Engineer: An arginine on a target strand meets a cluster of acidic binder side chains at this site. The target is the glucose PTS transporter subunit EIIB from Bacilli: MAQKDYSQLAKAIVAGVGGKENIDSLIHCITRLRFYLKDESKAQTETIKALDGVINVQKASGQYQVVIGNQVTAVYDAVIAEIGADFADEDETAQVVAKTKRKQNLTPWGT

The starting nanobody, numbered sequentially rather than by an antibody scheme, is: QVQLQESGGGLVQAGGSLRLSCAASGNTSSILLTGWYRQAPGKEREFVAAIDIDGETDYADSVKGRFTISRDNAKNTVYLQMNSLKPEDTAVYYCASNGKDYWGQGTQVTVSS

Computed backbone of the complex, before any changes:
Amino acid sequence: MAQKDYSQLAKAIVAGVGGKENIDSLIHCITRLRFYLKDESKAQTETIKALDGVINVQKASGQYQVVIGNQVTAVYDAVIAEIGADFADEDETAQVVAKTKRKQNLTPWGT
Amino acid sequence: QVQLQESGGGLVQAGGSLRLSCAASGNTSSILLTGWYRQAPGKEREFVAAIDIDGETDYADSVKGRFTISRDNAKNTVYLQMNSLKPEDTAVYYCASNGKDYWGQGTQVTVSS
Repeated sequence: MAQKDYSQLAKAIVAGVGGKENIDSLIHCITRLRFYLKDESKAQTETIKALDGVINVQKASGQYQVVIGNQVTAVYDAVIAEIGADFADEDETAQVVAKTKRKQNLTPWGT
Repeated sequence: QVQLQESGGGLVQAGGSLRLSCAASGNTSSILLTGWYRQAPGKEREFVAAIDIDGETDYADSVKGRFTISRDNAKNTVYLQMNSLKPEDTAVYYCASNGKDYWGQGTQVTVSS
């Protein structure tokens, strides 16, 4: 079976955060897209929360966080395809993801 | 495959409290996020709360300050502590993992006035 196409969700998220012009950069953790936006007041938070595939939206740590869950990497890739690779901070993403994986290894349940 | 089982629902008076449990079994190491959703009769299912593997929590605006989500990794169980319950909290509560990939069967919460 073909992979699910996240291009429509990605387009809706980009429009919802105020368009490409409102984005400084994008990273993801293991469950969330984490946007650094120029002006968070341009974001249509209730519209984004209502999208199929979005669990919630939270503003924290200077970031506009769109909670996706398991499919976050696929959605992230679709968003980067919409806005361009220059918006990706691959080093920060790798650092954040690796920190979560080390946490899992250091504190496995039951051992 | 992951199986989820809710428990802890019931009938409670307004202002009361309940604690829901969502016990996970099967491939539980694959769970990155667990959430609670609710559906009242004739309404669409709505998000209530979620907790991710890093311990970060999210809440719907309608429950902030009243509900608390937590996780016990040793028991593979996520809890929803519901305080100051209101009749409008009446619904079937579902837990789901990994952005709605796996669902429990639901537990009824009824809040009487």

Analyst: That arginine is R32, and it faces the binder's CDR2, while CDR1 and CDR3 meet at the target's N70. Every structure and effect on binding here comes from computation, not experiment. Each design is compared with the reference, the best so far.

Engineer: Binder L32 rests against target I30 and N70, while binder D52 hydrogen-bonds to T31 and pairs with R32. Judge L32Y/D52Q: does predicted binding drop?

Analyst: Yes, it drops. No reliable pose emerges, so contacts cannot show whether the added bulk or the lost charge matters.

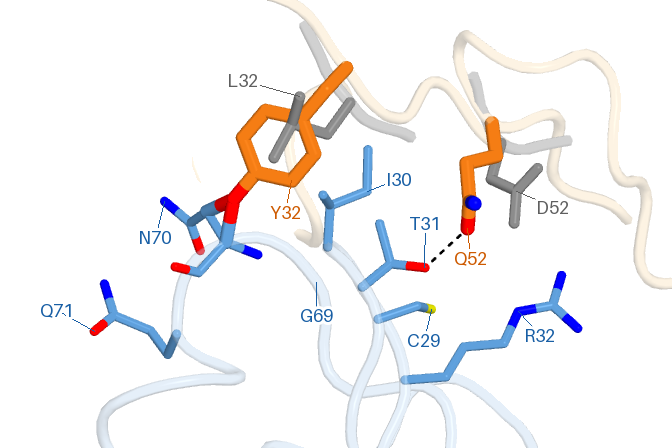
L32Y/D52Q near target I30, T31, R32 and N70, with old side chains gray, new ones orange and target residues blue. Throughout, dashed lines are the polar contacts of just the one model drawn; the text counts only contacts that most of the models share.

Engineer: Binder D58 forms a salt bridge with target R32 and touches N56, and binder N98 lies against N70. Might D58Q/N98Y be expected to bind more poorly?

Analyst: Yes, far poorer binding is expected. The binder's placement is uncertain, and neither substitution can be blamed alone.

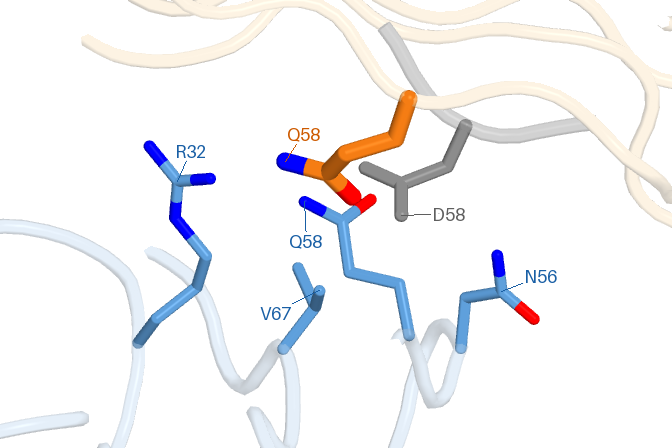
D58Q beside target R32, N56, Q58 and V67.

Engineer: Binder E56 lies along target R32 and forms salt bridges with it and R34. Pick the word for E56M's predicted binding: stronger or weaker?

Analyst: Neither; about equal in the prediction, so the reference stays. Methionine loses both bridges but still rests on R32, suggesting that the charge here adds little overall.

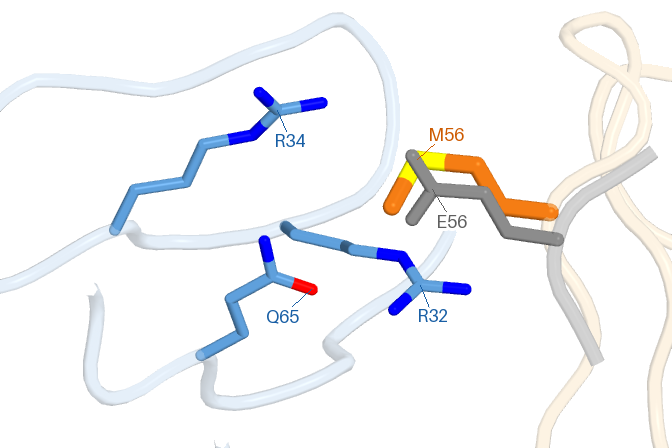
E56M beside target R32, R34 and Q65.

Engineer: L32V shortens the CDR1 leucine that contacts target I30 and N70. Does modelled binding drop?

Analyst: No, it climbs, and L32V joins the reference. Valine touches T31 and N70. Its compact, branched shape may fit these target loops more comfortably.

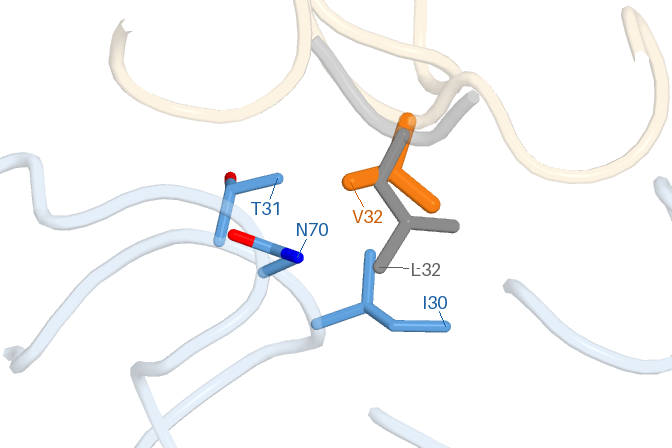
L32V with target I30, T31 and N70.

Engineer: In this reference, binder I53 leans on target Q104. Might I53E be expected to bind more poorly?

Analyst: Yes, poorer binding is expected. Glutamate only grazes the target's I30, Q104 and W109, so it probably gives up nonpolar packing without finding a partner for its charge.

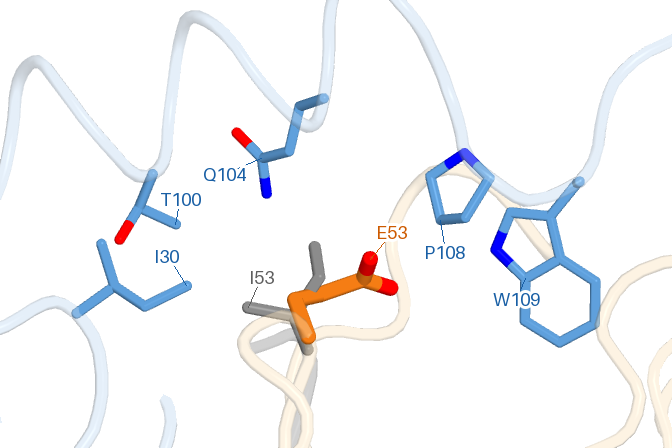
I53E near target I30, Q104 and W109.

Engineer: Binder L33 contacts target T31 and I55, while G99 in CDR3 just brushes I55 and I68. Is L33I/G99Q predicted to be stronger or weaker?

Analyst: Stronger in the prediction, and both substitutions carry forward. I33 keeps the I55 contact. Q99 nestles against target G53 and I68, hydrogen-bonds to their backbones, and bonds to N70 through its own backbone. Elsewhere, binder I53 gains contact with I30, and binder D54 loses its salt bridge to K103. Glutamine plausibly fills space that glycine leaves empty, though its contribution is not isolated.

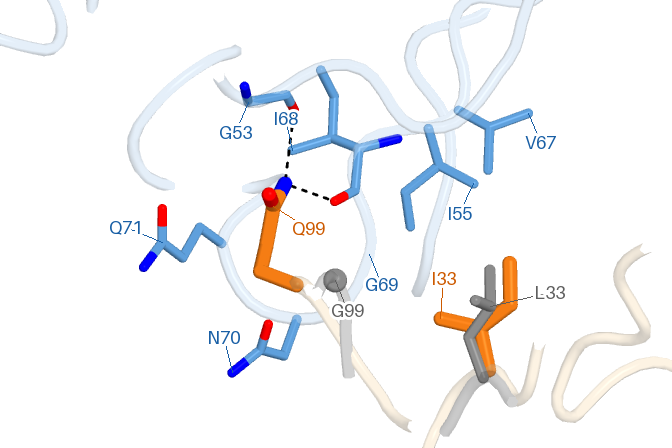
L33I/G99Q with target G53, I55, I68 and N70.

Engineer: Binder I53 now touches target I30 and Q104, with a backbone hydrogen bond to the latter, and binder N98 meets N70. Judge I53L/N98R: does computed binding fall?

Analyst: Yes, it falls steeply. Arginine may be hard to accommodate near N70, but with two substitutions and no dependable pose, that is only a guess.

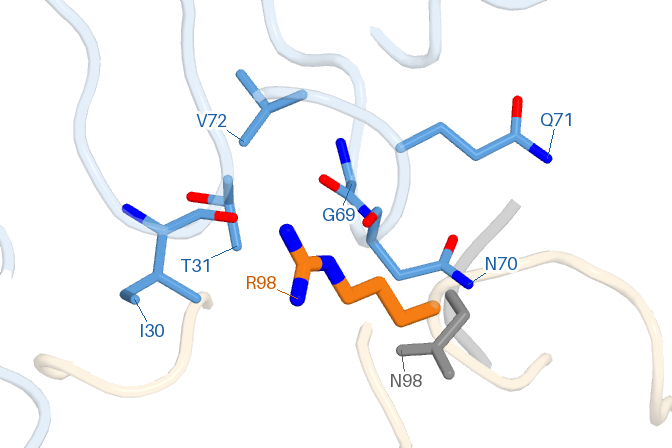
N98R laid onto the earlier design's pose, near target G69, N70 and Q71.

Engineer: Binder V32 sits among target I30, T31 and N70. Should we expect V32Y to bind more poorly?

Analyst: Yes, poorer binding is predicted. Tyrosine keeps I30 and N70 but not T31. Hydrogen bonds also vanish from binder T57 and D58 to target Q58, and from binder Q99 to N70. The large ring may nudge the whole binder out of position.

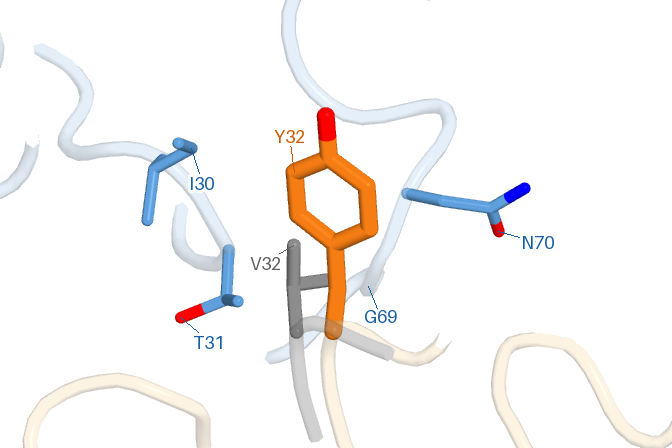
V32Y beside target I30, T31 and N70.

Engineer: V32A instead trims that valine, which touches I30, T31 and N70. Stronger or weaker?

Analyst: Much weaker, by prediction. Alanine reaches only N70, and binder D58 loses its hydrogen bond to target Q58. With leucine and tyrosine also trailing valine, the position seems to have a narrow size preference.

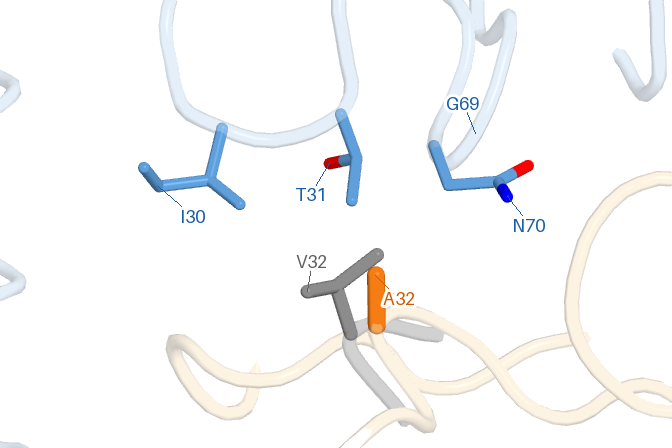
V32A beside target I30, T31, G69 and N70.

Engineer: V32T/N98Y puts a polar group in that same spot and replaces the binder asparagine resting on target N70. Does predicted binding drop?

Analyst: Yes, sharply, and there is no trustworthy pose to explain it. Each design that replaces N98 fares badly, but always with a second substitution, so its importance is only suggested.

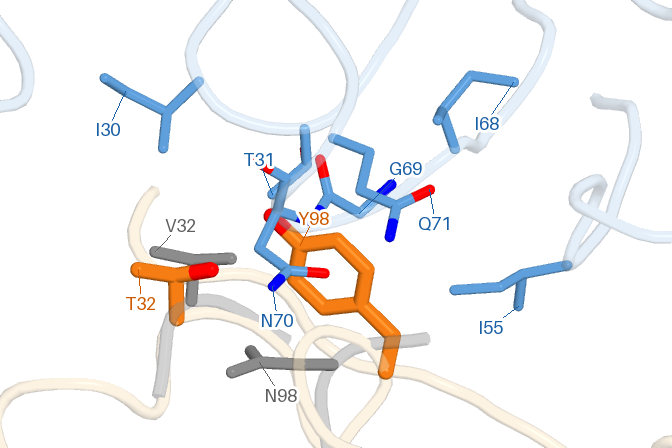
V32T/N98Y laid onto the earlier design's pose, near target I30, T31 and N70.

Engineer: Binder D58 pairs with target R32, touches N56 and hydrogen-bonds to Q58. Might D58E, one carbon longer, bind more poorly?

Analyst: Yes, far poorer binding is expected. Glutamate keeps the R32 bridge, hydrogen-bonds to N56 and contacts N56, Q58 and V67. However, binder E56 trades both its salt bridges for packing against R32, and binder Q99 loses its bond to N70. Since E56M sheds those bridges harmlessly, the likelier cause is that extra length at 58 shifts the wider interface.

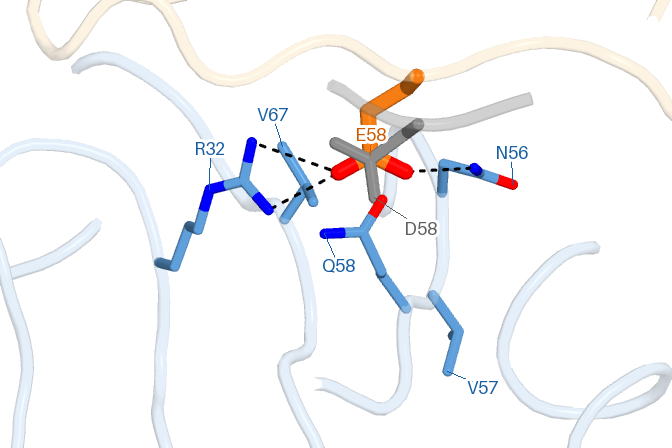
D58E among target R32, N56, Q58 and V67.

Engineer: Binder D52 touches and hydrogen-bonds to target T31 and pairs with R32, while binder D54 touches and hydrogen-bonds to T100. Which word fits D52P/D54L: stronger or weaker?

Analyst: Far weaker, as modelled. No pose is convincing enough to interpret. Both substitutions remove hydrogen-bonding side chains, and proline could also distort CDR2.

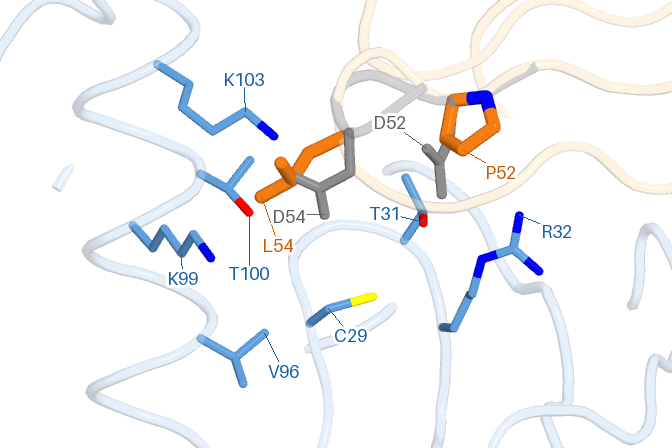
D52P/D54L laid onto the earlier design's pose, near target T31, R32, T100 and K103.

Engineer: D101, in the binder's CDR3, hydrogen-bonds to target N70. Judge D101F: does computed binding decline?

Analyst: Yes, it declines. Phenylalanine finds no lasting contact, and the binder also loses the bonds from Q99 to N70 and from T57 and D58 to Q58. The aspartate may help anchor CDR3 in a way a nonpolar ring cannot.

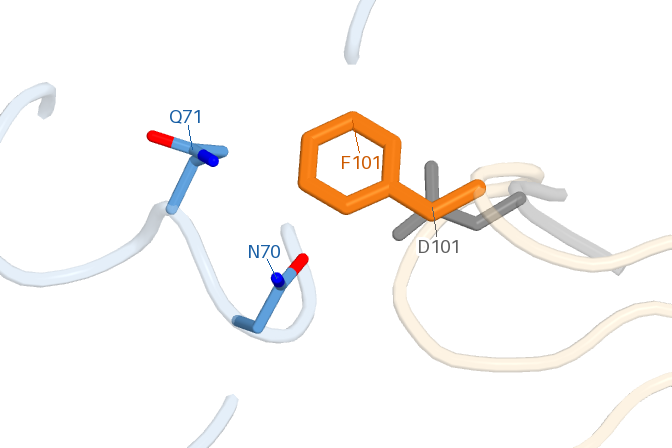
D101F near target N70 and Q71.

Engineer: D54L alone replaces the binder aspartate that touches and hydrogen-bonds to target T100. Might it bind more poorly?

Analyst: Yes, much poorer binding is expected. Leucine contacts I30 and T100 but cannot make the hydrogen bond. Binder V32 also loses I30, and binder D58 its bond to Q58. A small polar group apparently suits this spot better than extra hydrophobic surface.

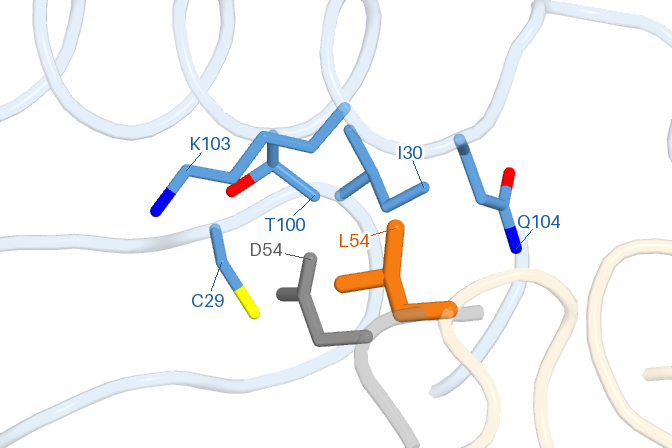
D54L with target I30, T100 and K103.

Engineer: V32A/I53Q changes the binder valine against target I30, T31 and N70, and the isoleucine against I30 and Q104. Stronger or weaker?

Analyst: Much weaker in the model. A32 retains only N70 and Q53 only I30, while binder T57 and D58 lose their bonds to target Q58. V32A is already very costly alone, so glutamine's share is unclear.

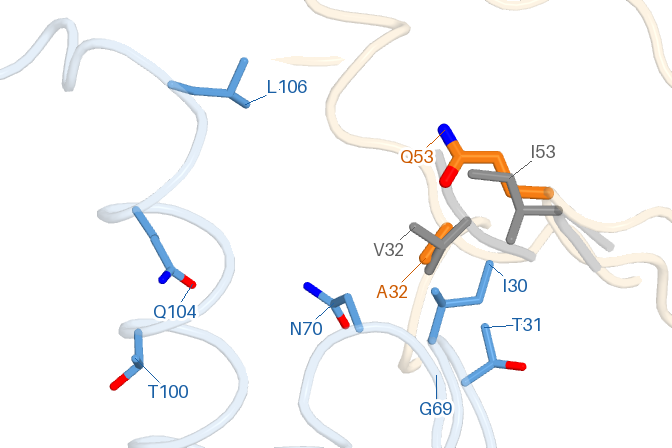
V32A/I53Q with target I30, T31, N70 and Q104.

Engineer: Binder E56 bridges to target R32 and R34, while binder D58 pairs with R32, touches N56 and bonds to Q58. Judge E56M/D58T: does predicted binding drop?

Analyst: No, it climbs, and this becomes the reference. M56 lies against R32, and T58 hydrogen-bonds to both N56 and Q58. Binder Y59 gains a backbone bond to N56 and binder I33 gains contact with T31, although V32 loses I30 and T31, and D52 loses its R32 bridge. The short threonine may let the binder settle against the target strand. E56M is neutral on the starting design, which points toward D58T, but the two could act together.

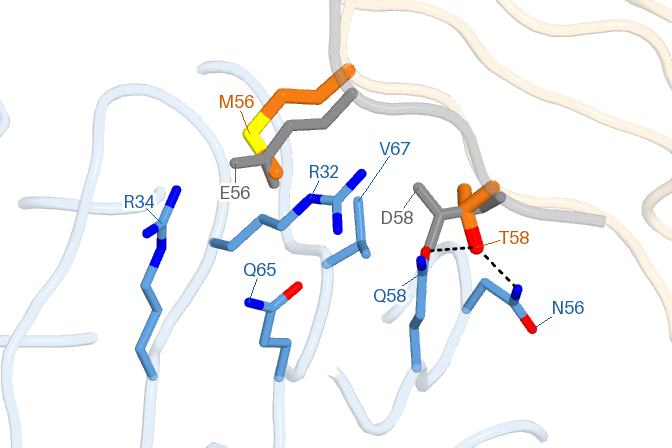
E56M/D58T with target R32, R34, N56 and Q58.

Engineer: Which design is best overall?

Analyst: L32V/L33I/E56M/D58T/G99Q, predicted to bind far better than the start, with moderate confidence in its modelled interface: QVQLQESGGGLVQAGGSLRLSCAASGNTSSIVITGWYRQAPGKEREFVAAIDIDGMTTYADSVKGRFTISRDNAKNTVYLQMNSLKPEDTAVYYCASNQKDYWGQGTQVTVSS

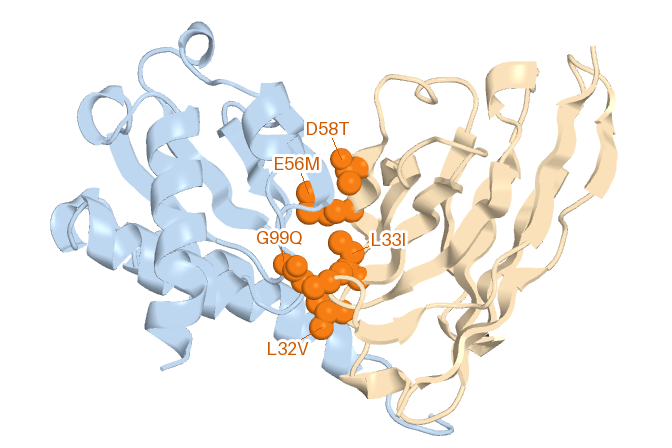
The whole final complex, target pale blue and binder pale orange, with side chains that differ from the start as orange spheres.

Engineer: So what does this target want from a binder?

Analyst: The predictions favor close fit and hydrogen bonds over added bulk or charge pairing with target R32. On the binder, they favor valine at 32 near N70, and hydrophobic side chains at 33 and framework position 47 against I55. In CDR2, they favor aspartates at 52 and 54 for T31 and T100, isoleucine at 53 for I30 and Q104, and methionine at 56 together with threonine at 58 for R32, N56 and Q58. In CDR3, they favor glutamine at 99, reaching the target backbone, with N98 and D101 retained.

Support for 33, 52, 98, 99 and threonine at 58 comes from paired substitutions, and for 47 from contacts alone. The predictions argue against alanine or tyrosine at 32, glutamate at 53 or 58, and hydrophobic replacements for D54 or D101.